# Editing a minibinder against a bacterial SRPBCC domain-containing protein

Target, a bacterial SRPBCC domain-containing protein: MMNMNETKISKAASGKALIVTRDINAPVDAVWRAWTEAELLDQWWAPKPWKAVTKRMDFTEGGQWFYKMTGPDGEGQWCLVDFGTIDPGKSFTATSVFADEDGNKAPGFPNMYWKNEFTATATGTTITVEMSFDSEAELEQIVGMGFKEGFTMALGNLDELLA

Starting minibinder: SELKVREAGPDAEVEYRKLLGLWVIKARVRYEDEELKERLRRRLGRIEGARVMIYFAPDGYLLAYYTVPGDFSEEEVEEIVDEIIRRIREAER

Backbone model:
Amino acid sequence: MMNMNETKISKAASGKALIVTRDINAPVDAVWRAWTEAELLDQWWAPKPWKAVTKRMDFTEGGQWFYKMTGPDGEGQWCLVDFGTIDPGKSFTATSVFADEDGNKAPGFPNMYWKNEFTATATGTTITVEMSFDSEAELEQIVGMGFKEGFTMALGNLDELLA
Amino acid sequence: SELKVREAGPDAEVEYRKLLGLWVIKARVRYEDEELKERLRRRLGRIEGARVMIYFAPDGYLLAYYTVPGDFSEEEVEEIVDEIIRRIREAER
Repeated sequence: MMNMNETKISKAASGKALIVTRDINAPVDAVWRAWTEAELLDQWWAPKPWKAVTKRMDFTEGGQWFYKMTGPDGEGQWCLVDFGTIDPGKSFTATSVFADEDGNKAPGFPNMYWKNEFTATATGTTITVEMSFDSEAELEQIVGMGFKEGFTMALGNLDELLA
Repeated sequence: SELKVREAGPDAEVEYRKLLGLWVIKARVRYEDEELKERLRRRLGRIEGARVMIYFAPDGYLLAYYTVPGDFSEEEVEEIVDEIIRRIREAER
């Protein structure tokens, strides 16, 4: 049965954050694993036809996820994620940046601060994702690059993965 | 900078603006069959001077998001937009 729930994206009152919510028809343990294991992230994190390809992942406080967002013609963009606080099975924070192939932050792009929360429900899991920035202008740049559409499509991939 | 919008066909448009030292360009093009979808992806997927991510929206639109370095002039970006529009029109033929 197809997941009929929609992704909701709103801007926080500060103008510096996007808040994404979605109900996923899967147990919270499965959703947590999909968000924290590289082999699963590689299958859903990128909007098709793009694919995430993990180079390394250490899901611990202070650990890193380093991966390439790769298009069908071999083009790509490296991303580096530094994990902050982890409350297992419930939430974690992270800071992500666009990077070069050596893991150095790409100049001219924002820091992206993530807070991901996973709440068990009677029918599955509610995810709440806050993606924040140092300024409203940086938020608008990421939105202008297609983040809302891309992340909504990626969450559709997550539904397929966990179906 | 101010958002600019160009028509590329009856169900096709291209928008662009400068945001925080980067030019962003969005092309939105309807496709009615898989042959046109793949032709659009190929023709729009490599534009000199720009990086691109192409998505396939569930409502039958291809979305192409381009970024161009902010040190390009508006005239240079408009040449890129002209080329995108030309490729959309040719793919639809």

All structures and binding effects described here were computed, and none was measured.

Step 1. The edits I54L, F56H and Y65N together made binding far less likely, by the model. The variant could not be placed reliably on the target. In the starting binder, strand 4 residue I54 had grazed target K48, P49 and W50, while F56 rested on P49. Y65, on strand 5, had covered target M145 and G146 and hydrogen-bonded to E149. Smaller, more polar side chains at 56 and 65 may have removed useful packing, though no single edit could be blamed. The starting design remained the parent sequence.

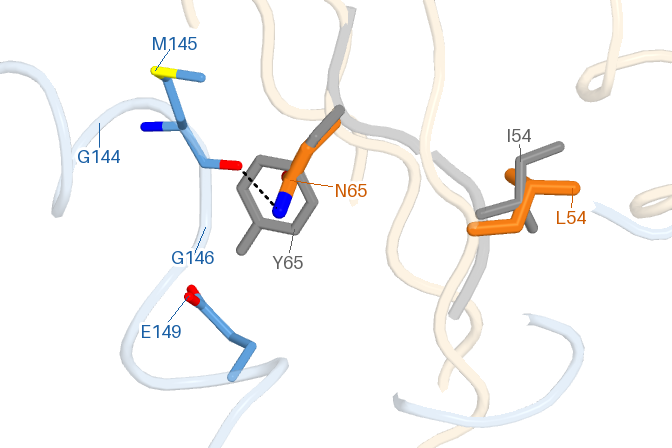
Binder edits Y65N and I54L with target G144, M145, G146 and E149, with old side chains in gray, new ones in orange and target residues in blue. Dashes in these pictures mark polar contacts in a single prediction; a bond that most other predictions lack is treated as absent in the text.

Step 2. With V24I, M53Q and Y55F, computed binding went down sharply, and no dependable complex emerged. In the parent sequence, V24 on strand 3 lay against target G144. On strand 4, M53 met target W50, and Y55 contacted P47, W50, G150 and M153. The edits added bulk at 24, put a polar amide in place of a greasy side chain at 53 and removed a hydroxyl at 55. Their effects could not be separated, and the set was dropped.

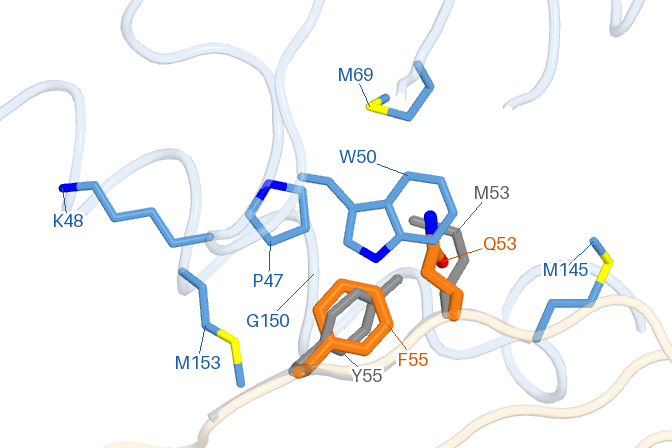
Binder edits Y55F and M53Q, overlaid on the earlier design's pose, with target P47, K48, W50, M69, M145, G150 and M153.

Step 3. Combining V24L, R41V and M53I was expected to reduce affinity greatly. The model again found no convincing placement. Binder R41, on helix 1, had leaned on target P72 and formed a salt bridge with D73, which a short, uncharged valine could not do. The other edits reshaped the side chains facing target G144 and W50. Any of these changes could have contributed, and none was kept.

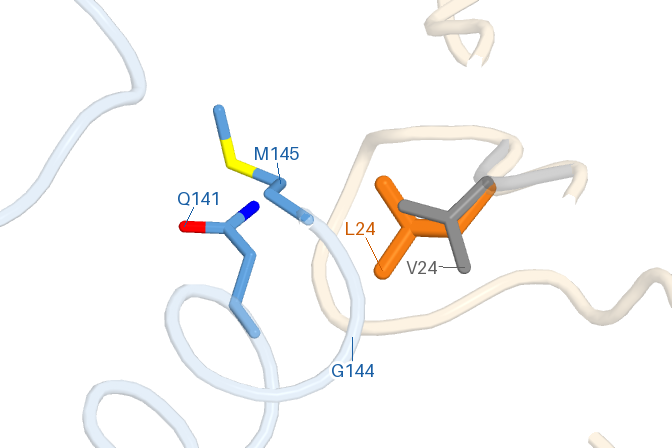
Binder edit V24L, overlaid on the earlier design's pose, with target Q141, G144 and M145.

Step 4. R51V and L63E left the binder much less likely to bind, by the model. Its position on the target became uncertain. R51, on binder strand 4, had lain against target Q77 and hydrogen-bonded to it, and L63, on strand 5, had touched target E149. Valine could not supply that side-chain hydrogen bond, and glutamate at 63 would have brought a negative charge up to another. Either was a plausible cause, and the parent sequence stayed unchanged.

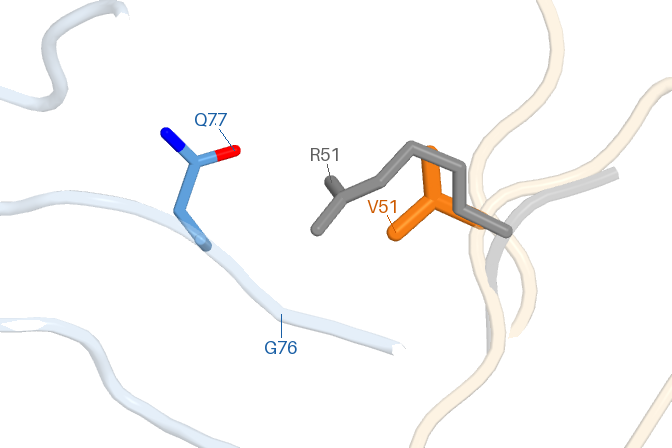
Binder edit R51V, overlaid on the earlier design's pose, with target G76 and Q77.

Step 5. After L22Q, computed binding went up. Leucine on binder strand 3 had contacted target F109, whereas glutamine only brushed E140, Q141 and G144. Elsewhere, binder R51 now reached F109 and Y55 gained contact with G146, while L19 lost its packing and backbone hydrogen bond with target Q141. The benefit may have come from this reseating, since the glutamine itself touched so little. The variant became the parent sequence.

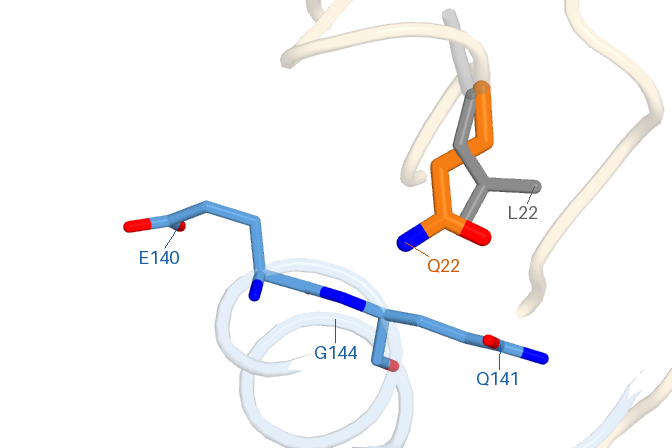
Binder edit L22Q, with the old binder overlaid on the new pose, beside target E140, Q141 and G144.

Step 6. R51S was expected to reduce affinity by a large margin. Arginine had hydrogen-bonded to target Q77 and rested on F109, but serine made no lasting contact. Further along strand 4, binder Y55 lost target W50, and F56 lost a backbone-to-backbone hydrogen bond with target K48. The long arginine probably helped hold the whole strand in position, which would also fit the result with valine in step 4. R51 was retained.

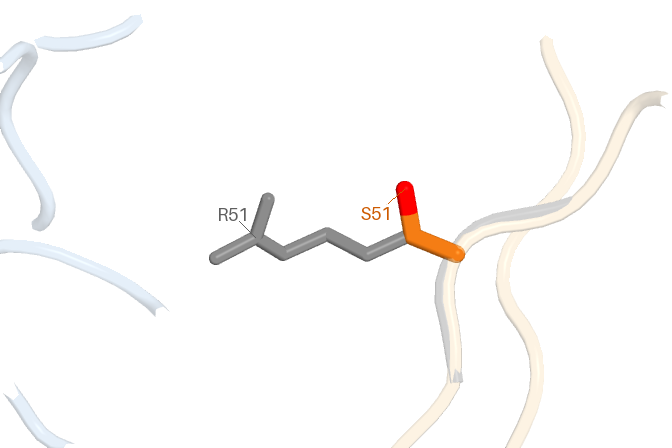
Binder edit R51S, with the old binder overlaid on the new pose and no target residue near enough to be drawn.

Step 7. Y65V sent computed binding down. Tyrosine had spanned target M145, G146 and E149 and hydrogen-bonded to E149, while valine reached only M145. Binder V24 also came away from target G144, although L19 regained Q141. A short, branched side chain apparently covered too little of a patch that suited a broad, flat ring. The edit was discarded.

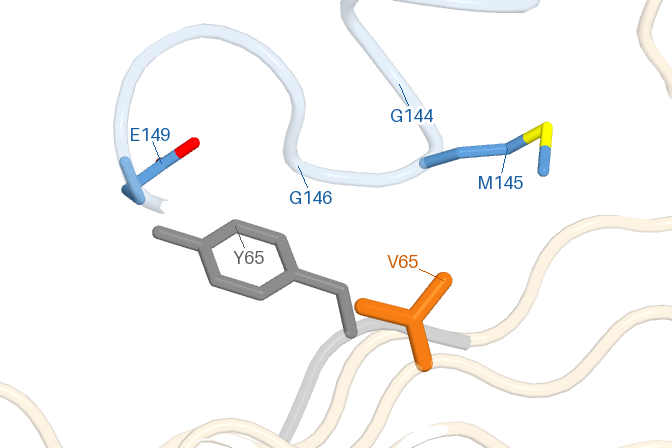
Binder edit Y65V with target G144, M145, G146 and E149.

Step 8. By the model, R41I made the binder less likely to bind. Isoleucine kept neither the packing on target P72 nor the salt bridge to D73, and found no stable replacement. Binder V24 lost target G144, Y55 lost W50, and F56 lost its backbone hydrogen bond with K48. Isoleucine may have lacked the reach to support this side of the interface from helix 1. The parent sequence kept its arginine.

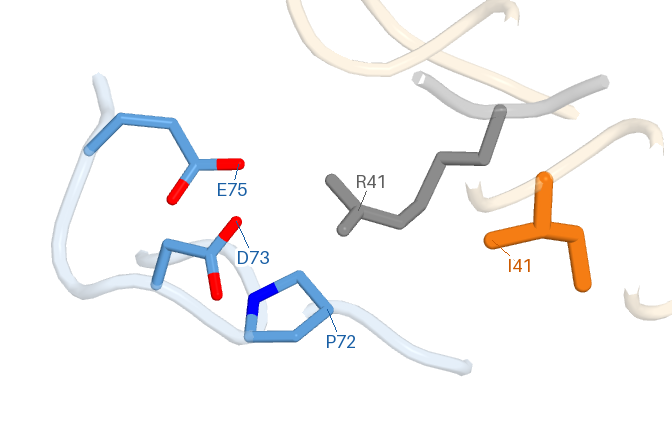
Binder edit R41I with target P72, D73 and E75.

Step 9. Y65F was expected to enhance affinity. Phenylalanine preserved the packing on target M145, G146 and E149 and gave up the hydrogen bond to E149. Binder K26, on strand 3, formed a salt bridge with that glutamate, though binder E38 also came near the like-charged target D73. Taken with step 7, this suggested that the ring was the useful part of tyrosine, and that E149 was better paired with a lysine. F65 was carried forward.

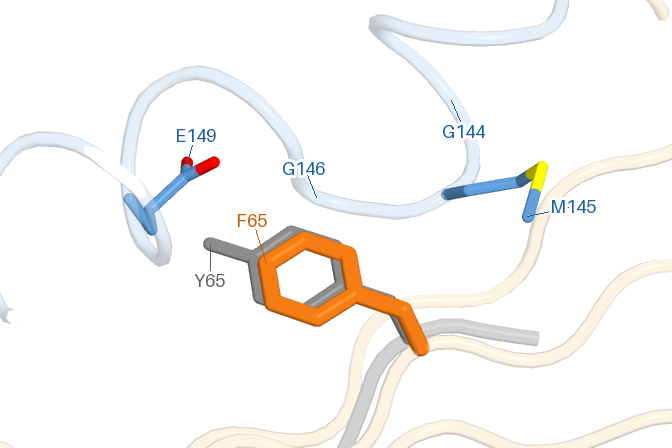
Binder edit Y65F with target G144, M145, G146 and E149.

Step 10. Computed binding went up with G21K and Y55F. In a binder loop, K21 touched target A137, where glycine had made no consistent contact. F55 kept the ring's packing on target P47, W50, G146, G150 and M153, but lost the tyrosine's hydrogen bond to the M145 backbone. The unfavorable approach of binder E38 to target D73 also disappeared. Neither edit could take sole credit, but Y55F, also present in step 2, was evidently tolerable in this setting. Both entered the parent sequence.

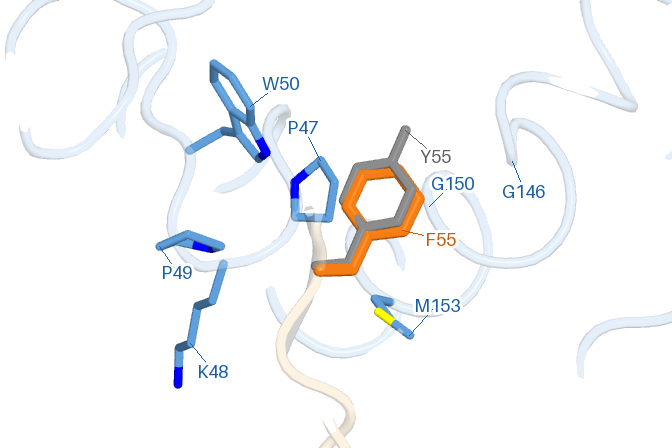
Binder edit Y55F with target P47, K48, P49, W50, G146, G150 and M153.

Step 11. L20A, R41Y and F56L together made binding more likely, by the model. Binder loop residue L20 had packed on target A137 and E140, with a backbone hydrogen bond to E140, and alanine merely skimmed both. Y41 gave up the D73 salt bridge but lay against target P49 as well as P72. L56 lost packing on target K48 while keeping the backbone hydrogen bond to it and the contact with P49. Binder Q22 gained a hydrogen bond to the backbone of target Q141. Aromatic rings pack well on prolines, which might explain why tyrosine could replace arginine when isoleucine could not, but R41Y was not tried alone. All three edits were kept.

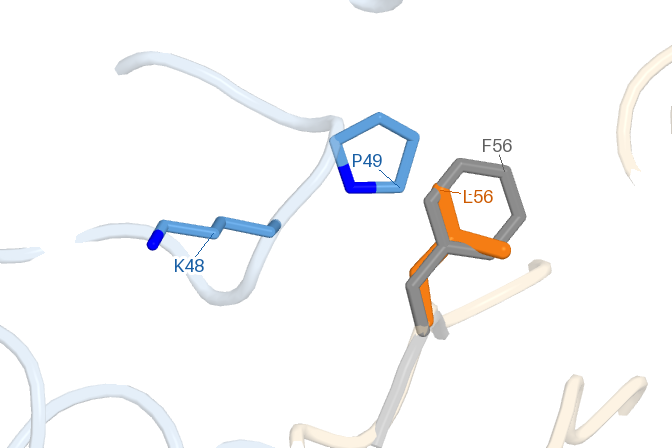
Binder edit F56L with target K48 and P49.

Step 12. G45H left computed binding essentially unchanged. Glycine on binder helix 1 had no regular partner on the target, and histidine made only glancing contact with D73 and E75. Binder K21 picked up contact with target A137, which it had not held steadily in the parent sequence. These peripheral contacts seemed to add little, and the edit was not adopted.

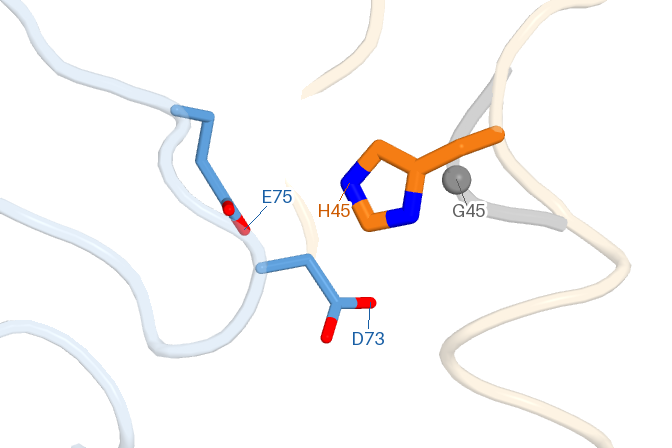
Binder edit G45H with target D73 and E75.

Step 13. R42K was expected to have little effect on affinity. Neither side chain at this helix 1 position engaged the target consistently, and the swap preserved the positive charge, so there was probably little to gain or lose. The parent sequence kept R42.

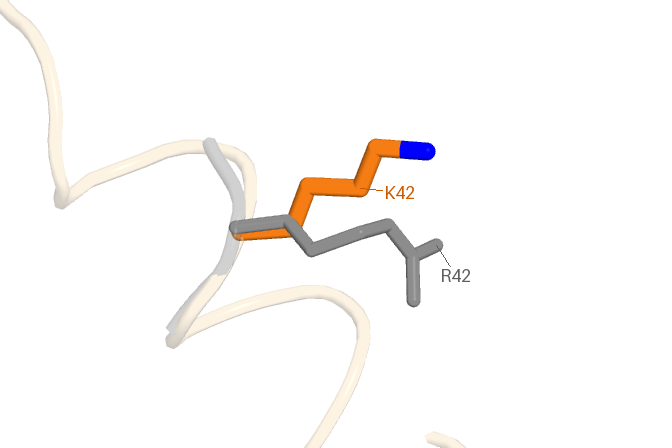
Binder edit R42K, with no target residue near enough to be drawn.

Step 14. F55H brought computed binding down steeply. Histidine still touched target P47, G150 and M153 but no longer reached W50 or G146. Its smaller, more polar ring probably filled this largely nonpolar site less well than the six-membered ring of phenylalanine or tyrosine. F55 stayed.

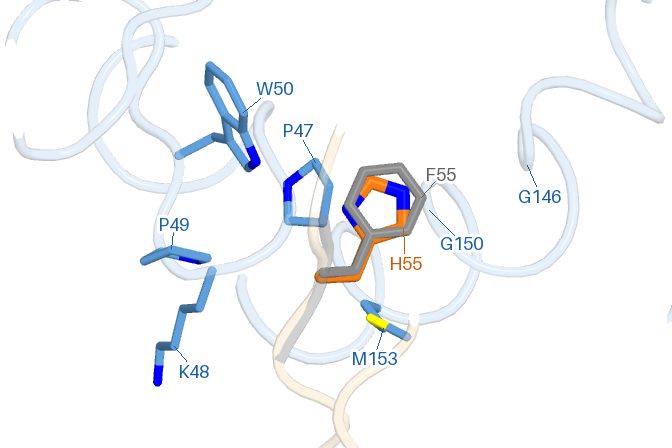
Binder edit F55H with target P47, K48, P49, W50, G146, G150 and M153.

Step 15. With V24L alone, the binder was less likely to bind, by the model. Leucine still rested on target G144, but binder Q22 lost its hydrogen bond to the backbone of target Q141. Glycine lets a partner come very close, and the longer side chain may have held strand 3 slightly away. That reading also fitted steps 2 and 3, where larger residues at 24 accompanied other edits. Valine was retained.

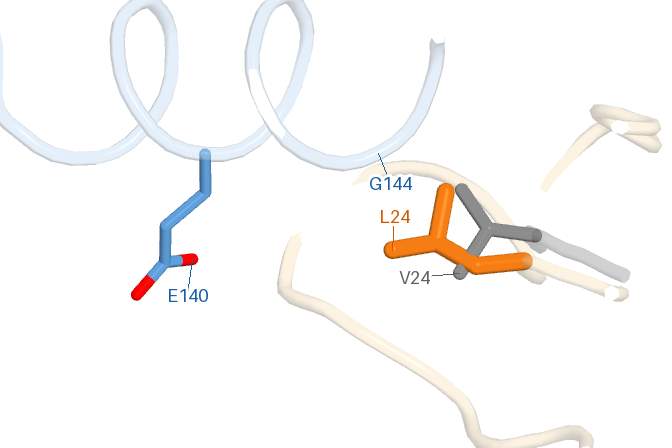
Binder edit V24L with target E140 and G144.

Step 16. The reversion F65Y was expected to reduce affinity. Tyrosine made the same packing contacts with target M145, G146 and E149 and restored the hydrogen bond to E149, so the contacts alone did not explain the decline. The cost of stripping water from the hydroxyl may have outweighed that bond. The result agreed with step 9, and F65 was kept.

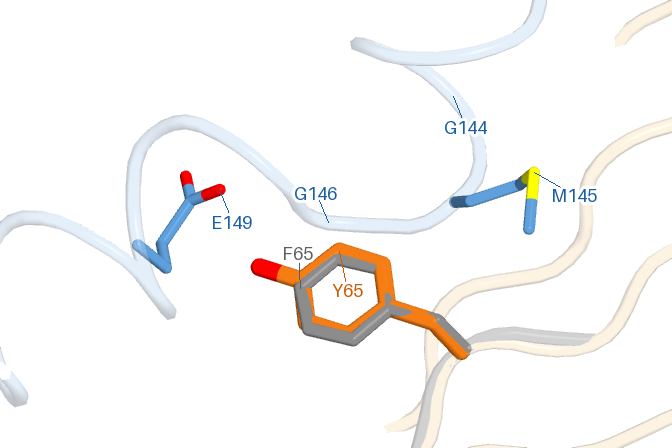
Binder edit F65Y with target G144, M145, G146 and E149.

The best design overall came from step 11 and carried L20A, G21K, L22Q, R41Y, Y55F, F56L and Y65F. Its computed binding was far above that of the starting design, and its interface was modelled with confidence.

Final minibinder: SELKVREAGPDAEVEYRKLAKQWVIKARVRYEDEELKERLYRRLGRIEGARVMIFLAPDGYLLAFYTVPGDFSEEEVEEIVDEIIRRIREAER

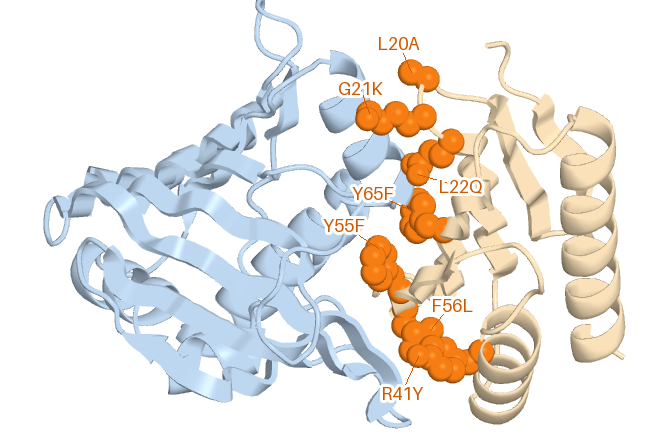
The whole final complex, with the target in pale blue, the binder in pale orange and side chains that differ from the start as orange spheres.

Against this target, the predictions favored large nonpolar rings on binder strands 4 and 5. F55 occupied the site formed by target P47, W50, G146, G150 and M153, and F65 covered M145, G146 and E149, where it was preferred to tyrosine. Around them, binder M53 met target W50, A57 and L63 met M153, and L56 met P49. Backbone hydrogen bonds from binder I54 to target W50 and from L56 to K48 tied strand 4 to the target loop.

On strand 3, the predictions favored a compact valine at 24 against target G144 and a glutamine at 22, which bonded to the Q141 backbone in the final model, while binder K26 paired with target E149. On helix 1, they favored a side chain at 41 able to reach target P72, either arginine or, alongside other edits, tyrosine. Arginine at 51 was strongly preferred to serine, although it was not among the final design's main contacts. The edits tried at 42 and 45 made little difference.

The changes to avoid, by the model, were a smaller polar ring at 55, a short side chain or an added hydroxyl at 65, extra length at 24, and short replacements at 41 or 51. Polar edits at 53, 56 and 63 appeared only in combinations with much lower computed binding, so they remained suspect without being individually tested.